Researcher: Which surface of the target does the binder cover?

Modeller: A patch of strands and adjoining loops on a cupin type-2 domain-containing protein from a Clostridiales bacterium. The binder is a nanobody, and it meets this patch with its three CDR loops and part of its framework. All structures and outcomes here are model predictions, so experiments might show something different.

Researcher: These are the sequences, each numbered straight through rather than by an antibody scheme.

Target: MTEKTYQMKPAPEALQGHWADTILYRDDAAILHEFLPKGGEVPPHSVPHAVFIVILKGAVHVASGSLTYTRYPAGTVVEIPPGDIAGVRNEEDEIAEFFVFKAGA

Starting nanobody: QVQLQESGGGLVQAGGSLRLSCAASGNTSALLEMGWYRQAPGKEREFVAAIDYTGSTSYADSVKGRFTISRDNAKNTVYLQMNSLKPEDTAVYYCASFPQYYWGQGTQVTVSS

Predicted starting complex, target first:
């Protein structure tokens, strides 16, 4: 068999701020599963890879390049080009659940 | 939990150099990416540089070519070599880790003209 599997950790029953589970992290790919409650933030930073934010529940506000935060609801995939500084916030009551994918260069 | 401790800050004349260190301790096995931010008085904290455990780096445009981030995985330590320093580099420099966002207490860098 040539497929590989990675096991997600269960989310904690009570969130104490930002929660992230690294499903995989390699030179050519990363997949993270994250929960961000109201007031939570992923501080602005950049990586030399394309980043995809796949929003499953709630909404997040994303700033890229301009540092102006724009709201994106569940069902949105946000792409951040390699090298762009980006940050993520949740300014709303519903907990945001999302995946972050980093694609190799 | 993880503790981050910055060191190496100080007073330096414009054009000079400093090397900051950030040592991580505690449950460091989940630290995949570490980086530096800075905050000048009256300004928001801004991104400076980041490095992941594979050695891939990224920099803010304002520091490219002058600052170099590096890491020693055996020591769980990240360094910021700051060359050609300018007065506008004056700030408190903070070490941070990802994806769980731990922060150090900061180290002051002052660049005099």
């Amino acid at each position: 068999m040539t497929e590989k599997t990675y096991q997600m950790k269960p989310a904690p029953e009570a969130l104490q701020g930002h929660w992230a589970d690294t499903i995989l992290y390699r030179d050519d790919a990363a997949i993270l599963h994250e929960f961000l409650p109201k007031g939570g933030e992923v501080p602005p930073h950049s990586v030399p890879h394309a980043v995809f934010i796949v929003i499953l529940k709630g909404a997040v506000h994303v700033a890229s390049g301009s540092l102006t935060y724009t709201r994106y609801p569940a069902g949105t995939v946000v792409e951040i080009p390699p090298g762009d500084i980006a940050g993520v916030r949740n300014e709303e009551d519903e907990i945001a659940e999302f995946f972050v994918f980093k694609a190799g260069a | 939990q993880v503790q981050l401790q910055e060191s190496g800050g100080g007073l330096v004349q414009a054009g000079g150099s400093l090397r900051l260190s950030c040592a991580a301790s505690g449950n460091t096995s989940a630290l995949l990416e570490m980086g530096w931010y800075r905050q000048a008085p009256g300004k928001e904290r801004e991104f400076v540089a980041a490095i992941d455990y594979t050695g891939s780096t990224s920099y803010a445009d304002s520091v490219k070519g002058r600052f170099t981030i590096s890491r020693d995985n055996a020591k769980n330590t990240v360094y910021l070599q700051m060359n050609s320093l300018k007065p506008e580099d004056t700030a408190v420099y903070y070490c941070a880790s990802f994806p769980q966002y731990y922060w150090g207490q900061g180290t002051q860098v002052t660049v005099s003209s």

Each step mutates the template, meaning the best design so far, and is compared with it. What happens with histidine in place of the binder's Tyr59, in CDR2?

Modeller: It is predicted to be neutral, so the template stays. Tyrosine only grazes the target's Ser46, and histidine has no lasting contact, so there seems to be little to lose.

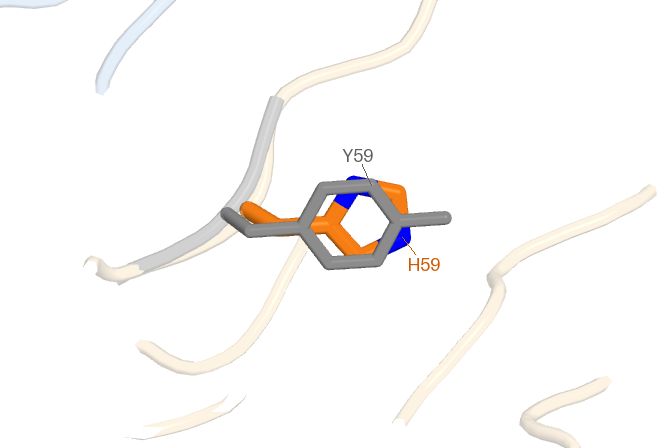
Histidine in place of Tyr59, with the old side chain gray and the new one orange; target residues, blue in close-ups, are too distant to appear here. Throughout, dashed lines are the polar contacts of just the one model drawn; the text follows the consensus of the predictions, so the two can differ.

Researcher: And isoleucine in place of Thr57, in the same loop?

Modeller: That comes out ahead in the prediction and becomes the template. Either residue only brushes the target's Pro48, but the neighbours gain contacts. The binder's Thr54 now rests against the target's Tyr25, while its Ser56 meets Pro48 and hydrogen-bonds to His49. The benefit may be indirect, through how CDR2 sits.

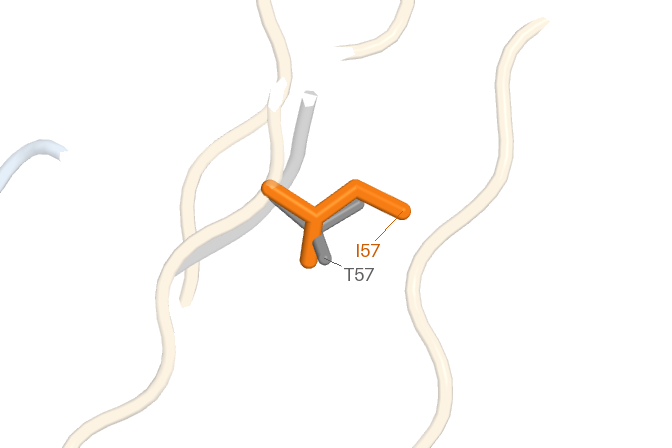
Isoleucine in place of Thr57, with no target residue near enough to draw.

Researcher: What about tyrosine in place of the binder's Ser56, also in CDR2?

Modeller: The modelled interaction gets much weaker, and serine stays. Tyrosine keeps the contact with the target's Pro48 but loses the hydrogen bond to His49. The binder's Asp52 and Thr54 also let go of the target's Tyr25. New contacts elsewhere, including a salt bridge from the binder's Glu44 to the target's Arg89, suggest a shifted fit that does not repay those losses.

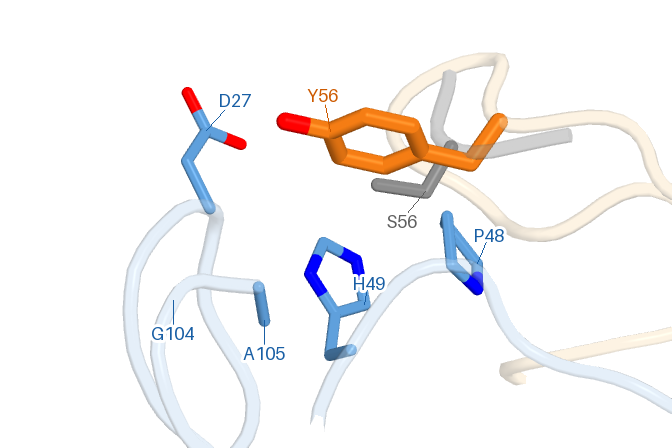
Tyrosine in place of Ser56, with the target's Asp27, Pro48, His49, Gly104 and Ala105.

Researcher: Phenylalanine in place of Ser56?

Modeller: It is predicted to bind far worse and is dropped. The ring lies against the target's Val47 and Pro48, with no hydroxyl to bond to His49. The binder's Thr54 loses the target's Tyr25, and its Ser58 no longer nestles against Ser46 and Val47. In this template, both aromatic rings appear to unsettle their neighbours.

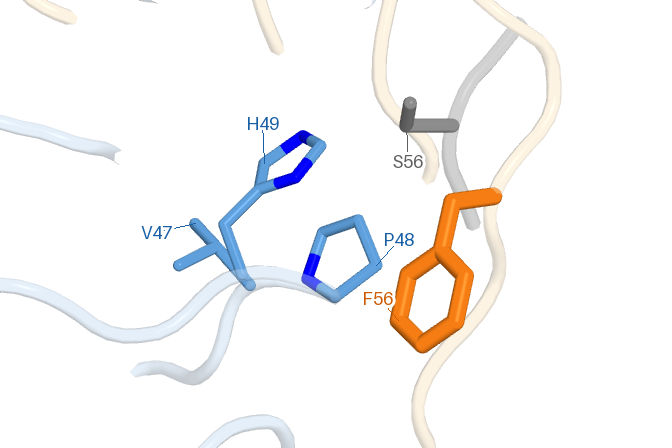
Phenylalanine in place of Ser56, with the target's Val47, Pro48 and His49.

Researcher: Now several binder mutations together: serine in place of Ala30 and asparagine in place of Leu32 in CDR1, arginine in place of Tyr53 in CDR2, and asparagine in place of Gln100 in CDR3. How do they fare?

Modeller: The set is predicted to be advantageous, and all of it enters the template. Position 30 has no steady contact before or after. Leucine at 32 leans on the target's Thr22 and Tyr25; asparagine keeps Tyr25 and hydrogen-bonds to Thr22, a natural pairing of amide and hydroxyl. Arg53 stays against Tyr25 but lacks tyrosine's hydrogen bond to its backbone. Asn100 gives up glutamine's bond to the backbone of the target's Ala20 and only skims His18, Trp19 and Ala20. The Thr22 bond could help, but no single mutation can take the credit.

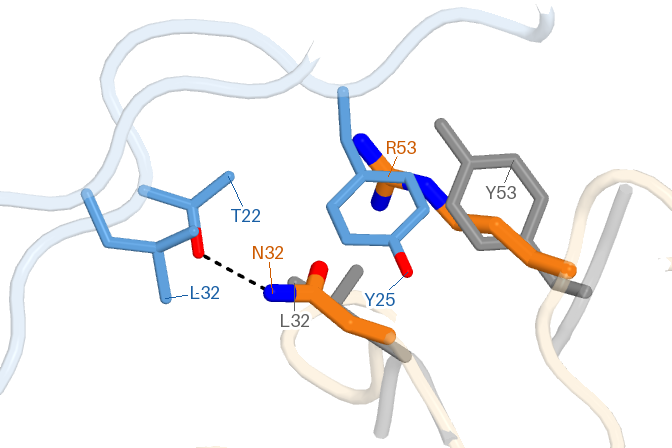
Asparagine in place of Leu32 and arginine in place of Tyr53, with the target's Thr22, Tyr25 and Leu32.

Researcher: What does tyrosine in place of Ser56 do on this template?

Modeller: Here it is predicted to be tolerated, without a gain, so serine remains. Tyrosine trades the hydrogen bond to the target's His49 for one to the Asp27 backbone, and touches Asp27, Pro48, His49 and Ala105. This time its neighbours keep their contacts. The earlier penalty therefore seems to depend on the surrounding sequence rather than on size alone.

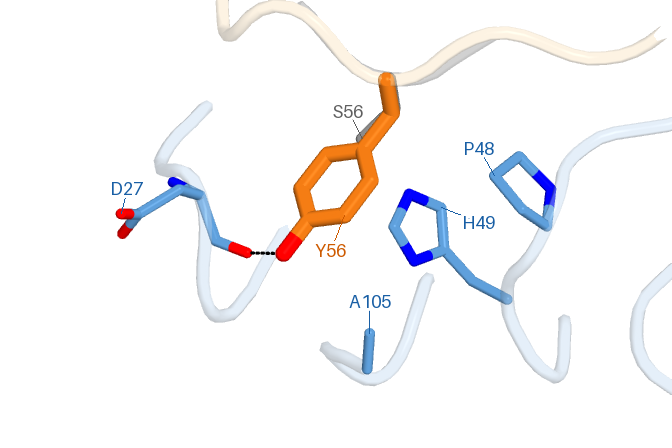
Tyrosine in place of Ser56, with the target's Asp27, Pro48, His49 and Ala105.

Researcher: And glutamate in place of Ser56?

Modeller: The prediction is about level, and the template stands. Glutamate's carboxylate, a good acceptor, maintains a hydrogen bond to the target's His49 as the side chain lies against it. The Pro48 contact goes, and the binder's Ser58 sits less snugly against the target's Ser46, apparently at little net cost.

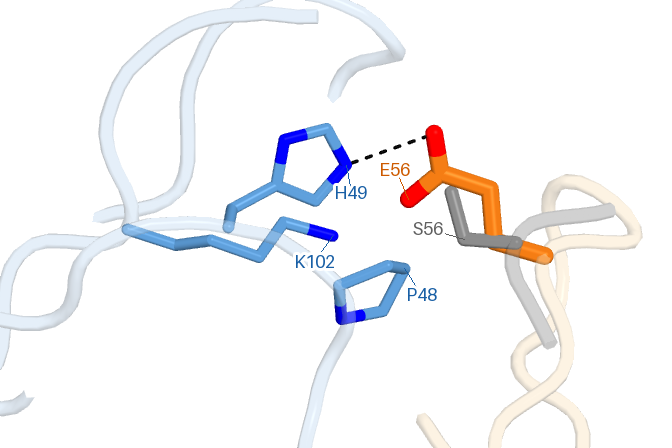
Glutamate in place of Ser56, with the target's Pro48, His49 and Lys102.

Researcher: What about valine in place of the binder's Asp52, in CDR2?

Modeller: That comes out far behind in the prediction, so aspartate stays. Aspartate both touches the target's Tyr25 and hydrogen-bonds to it. Valine still touches it but has no polar group to offer. With no other contact changing, the missing bond is the likeliest cause.

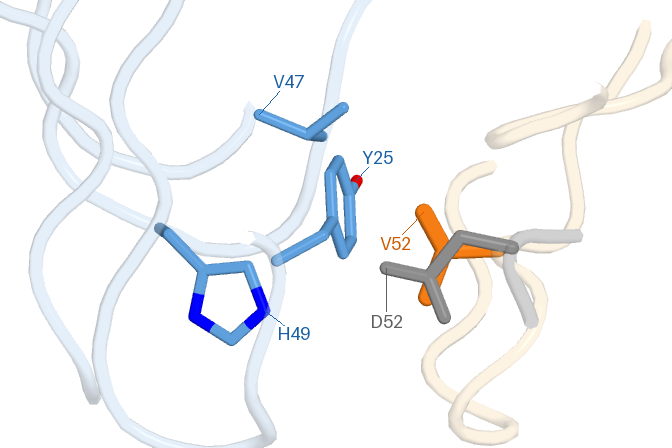
Valine in place of Asp52, with the target's Tyr25, Val47 and His49.

Researcher: Alanine in place of the binder's Ile57?

Modeller: It is predicted to be neutral, and isoleucine is retained. Alanine likewise just grazes the target's Pro48. The binder's Ser56 loses its bond to His49, while its Glu33 gains one to the target's Tyr25 and its Phe47 reaches Ser46. Isoleucine's bulk thus seems unnecessary, and the contacts leave its advantage over threonine unresolved.

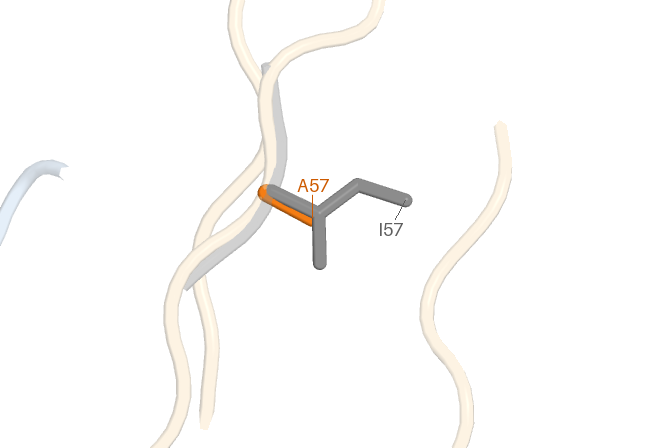
Alanine in place of Ile57, with no target residue within drawing range.

Researcher: Asparagine in place of the binder's Arg53?

Modeller: The modelled interaction is essentially unchanged, so arginine stays. Both lie against the target's Tyr25, suggesting that neither length nor positive charge is required. The binder's Asn100 also picks up a bond to the target's Ala20 backbone, with no overall gain.

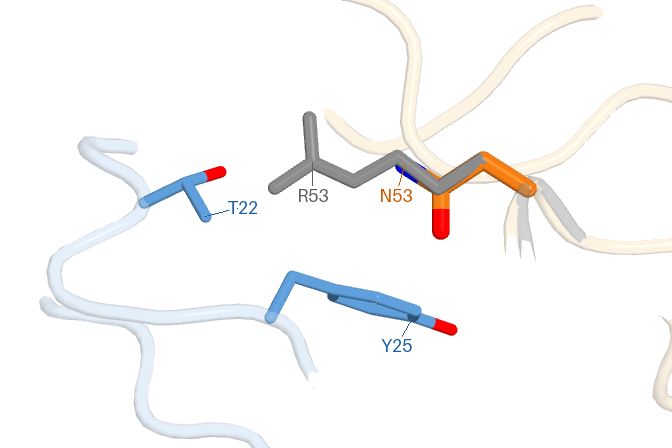
Asparagine in place of Arg53, with the target's Thr22 and Tyr25.

Researcher: In CDR3, how does arginine do in place of Asn100?

Modeller: It is predicted to be tolerated but is not carried forward. Where asparagine skims the target's His18 to Ala20, arginine hydrogen-bonds to the His18 backbone, and the binder's Phe47 gains contact with the target's Ser46. An added hydrogen bond does not guarantee better predicted binding.

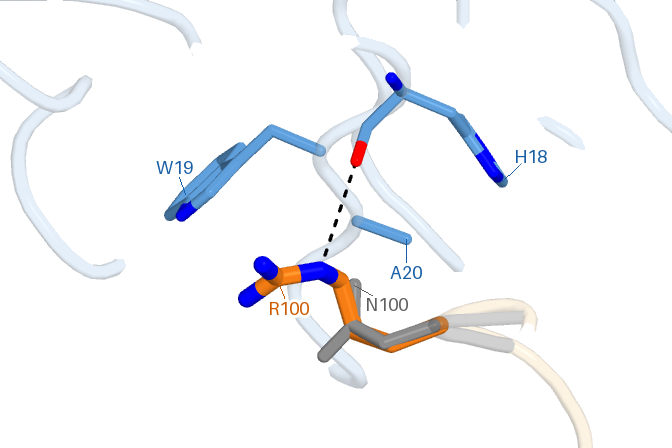
Arginine in place of Asn100, with the target's His18, Trp19 and Ala20.

Researcher: Lysine in place of Asn100?

Modeller: It is predicted to bind about equally well, and asparagine remains. Lysine swaps asparagine's light contacts for similarly faint ones with the target's Gln16 and His18. This position appears to accept varied polar side chains, with no reward for positive charge.

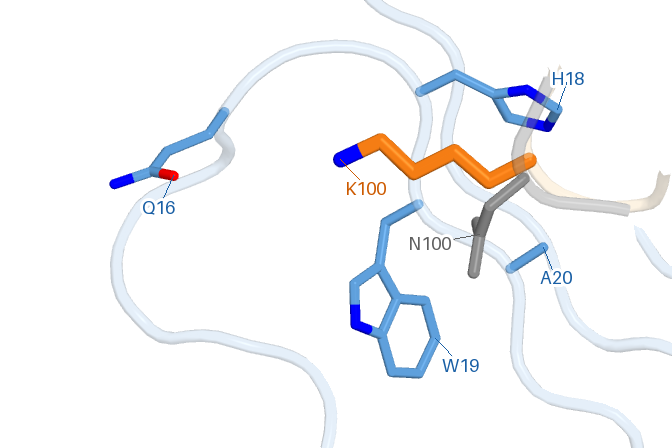
Lysine in place of Asn100, with the target's Gln16, His18, Trp19 and Ala20.

Researcher: Next door, what about phenylalanine in place of Tyr101?

Modeller: The modelled interaction gets stronger, and this becomes the template. Without the hydroxyl, the ring loses the target's His18 but holds on to Val42 and Pro43, nonpolar partners that suit it. The binder's Asn100 now settles against the target's Ala20 and hydrogen-bonds to its backbone. Removing the hydroxyl may let CDR3 seat more closely.

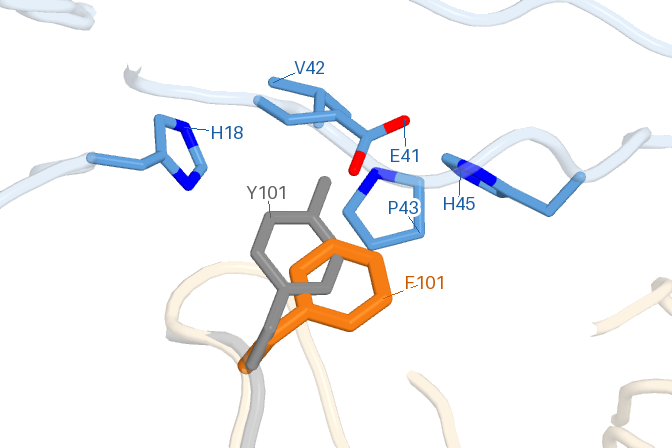
Phenylalanine in place of Tyr101, with the target's His18, Glu41, Val42, Pro43 and His45.

Researcher: Isoleucine in place of the binder's Leu31, in CDR1?

Modeller: That is predicted to be neutral, so leucine stays. Neither isomer makes steady contact with the target. The binder's Asn100 loses its snug fit against the target's Ala20, which by itself seems to matter little.

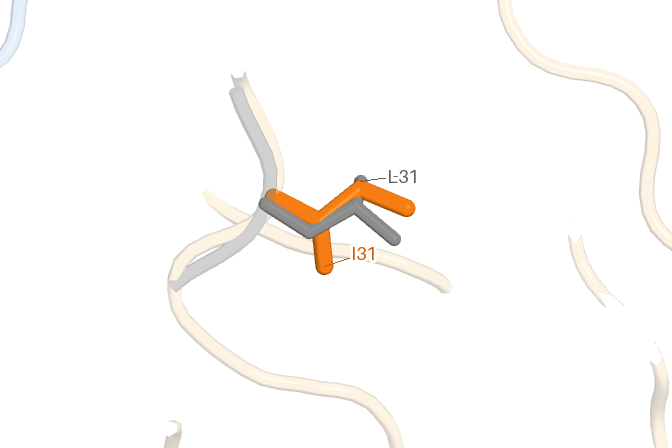
Isoleucine in place of Leu31, with no target residue close enough to show.

Researcher: Leucine in place of the binder's Pro99, in CDR3?

Modeller: It is predicted to be deleterious, and proline is kept. Proline fits against the target's Ala20 and Leu32. Leucine keeps the latter and bonds through its backbone to the target's His18, but both it and the binder's Asn100 lose close contact with Ala20. Proline's compact, rigid ring probably holds the loop in a shape that suits this strand.

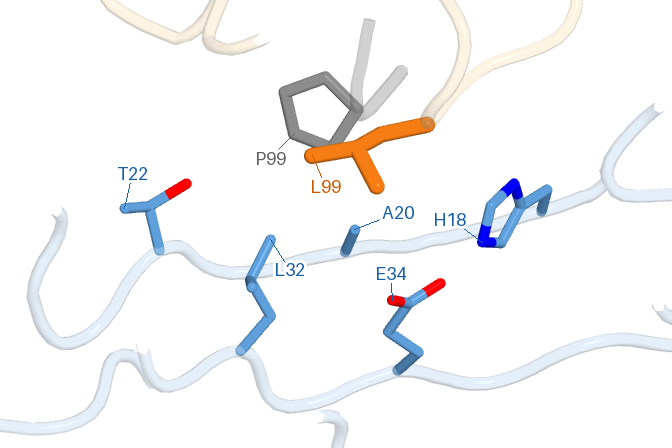
Leucine in place of Pro99, with the target's His18, Ala20, Thr22, Leu32 and Glu34.

Researcher: What about glutamate in place of Asp52, threonine in place of Arg53, leucine in place of Ser56 and proline in place of Ser58, together in CDR2?

Modeller: The combination is predicted to be highly damaging, and none of it is kept. Glu52 still hydrogen-bonds to the target's Tyr25 and adds a bond to His49, but no longer lies against Tyr25, which Thr53 only grazes. Leu56 keeps the target's Pro48 without serine's bond to His49. Pro58 touches Ser46, Val47 and Pro48 but loses serine's bond to the Ser46 backbone; proline has neither a hydroxyl nor a backbone NH to donate. The binder's Phe47 also parts from the target's Ile85. The blame cannot be assigned to one mutation, but a bond to Tyr25 is evidently not enough.

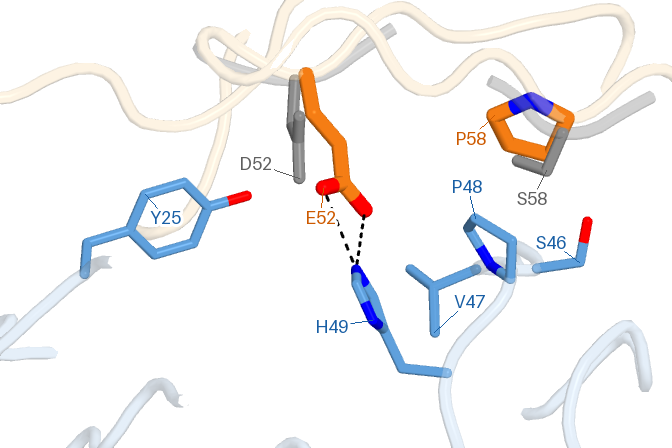
Proline in place of Ser58 and glutamate in place of Asp52, with the target's Tyr25, Ser46, Val47, Pro48 and His49.

Researcher: Which design is best overall?

Modeller: The template carrying Ser30, Asn32, Arg53, Ile57, Asn100 and Phe101. It is predicted to bind far better than the starting nanobody, and its interface is modelled with confidence.

Its sequence is: QVQLQESGGGLVQAGGSLRLSCAASGNTSSLNEMGWYRQAPGKEREFVAAIDRTGSISYADSVKGRFTISRDNAKNTVYLQMNSLKPEDTAVYYCASFPNFYWGQGTQVTVSS

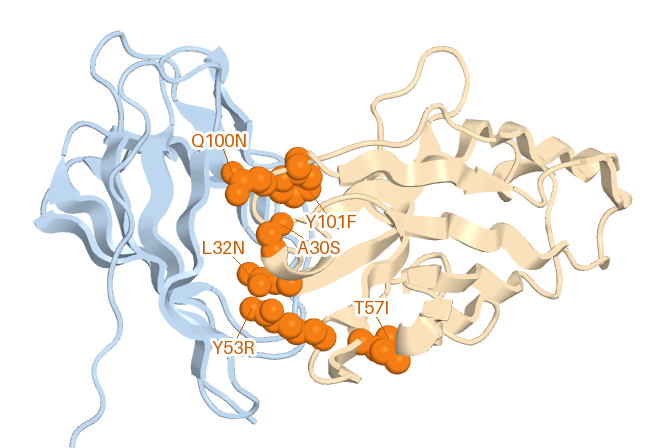
The whole final complex, with the target pale blue, the binder pale orange and side chains that differ from the start as orange spheres.

Researcher: So what does this target want from a binder?

Modeller: The predictions favor enclosing the target's Tyr25 with binder residues 32 and 52 to 54, with a short hydrogen-bonding side chain, aspartate, at 52. They favor proline at 99 against the target's Ala20 and Leu32, and phenylalanine at 101 against Val42 and Pro43. Asparagine at 32, bonded to the target's Thr22, and serine at 58, bonded to the Ser46 backbone, belong to the favored pattern, though neither is varied alone.

The binder's aromatic Tyr37, Phe47, Phe98 and Trp103 cover the target's Pro43 to His45 and Ile85, and its Glu33 forms a salt bridge with Lys102. These are never mutated, so their importance is inferred from contacts only.

Binder positions 31, 53, 57, 59 and 100 allow some variety, although isoleucine is favored over threonine at 57. Serine or glutamate suits 56, where aromatic rings are a risk that depends on the surrounding sequence. The predictions argue against valine at 52, leucine at 99, and combined CDR2 changes that loosen the contacts around the target's Tyr25 and Ser46.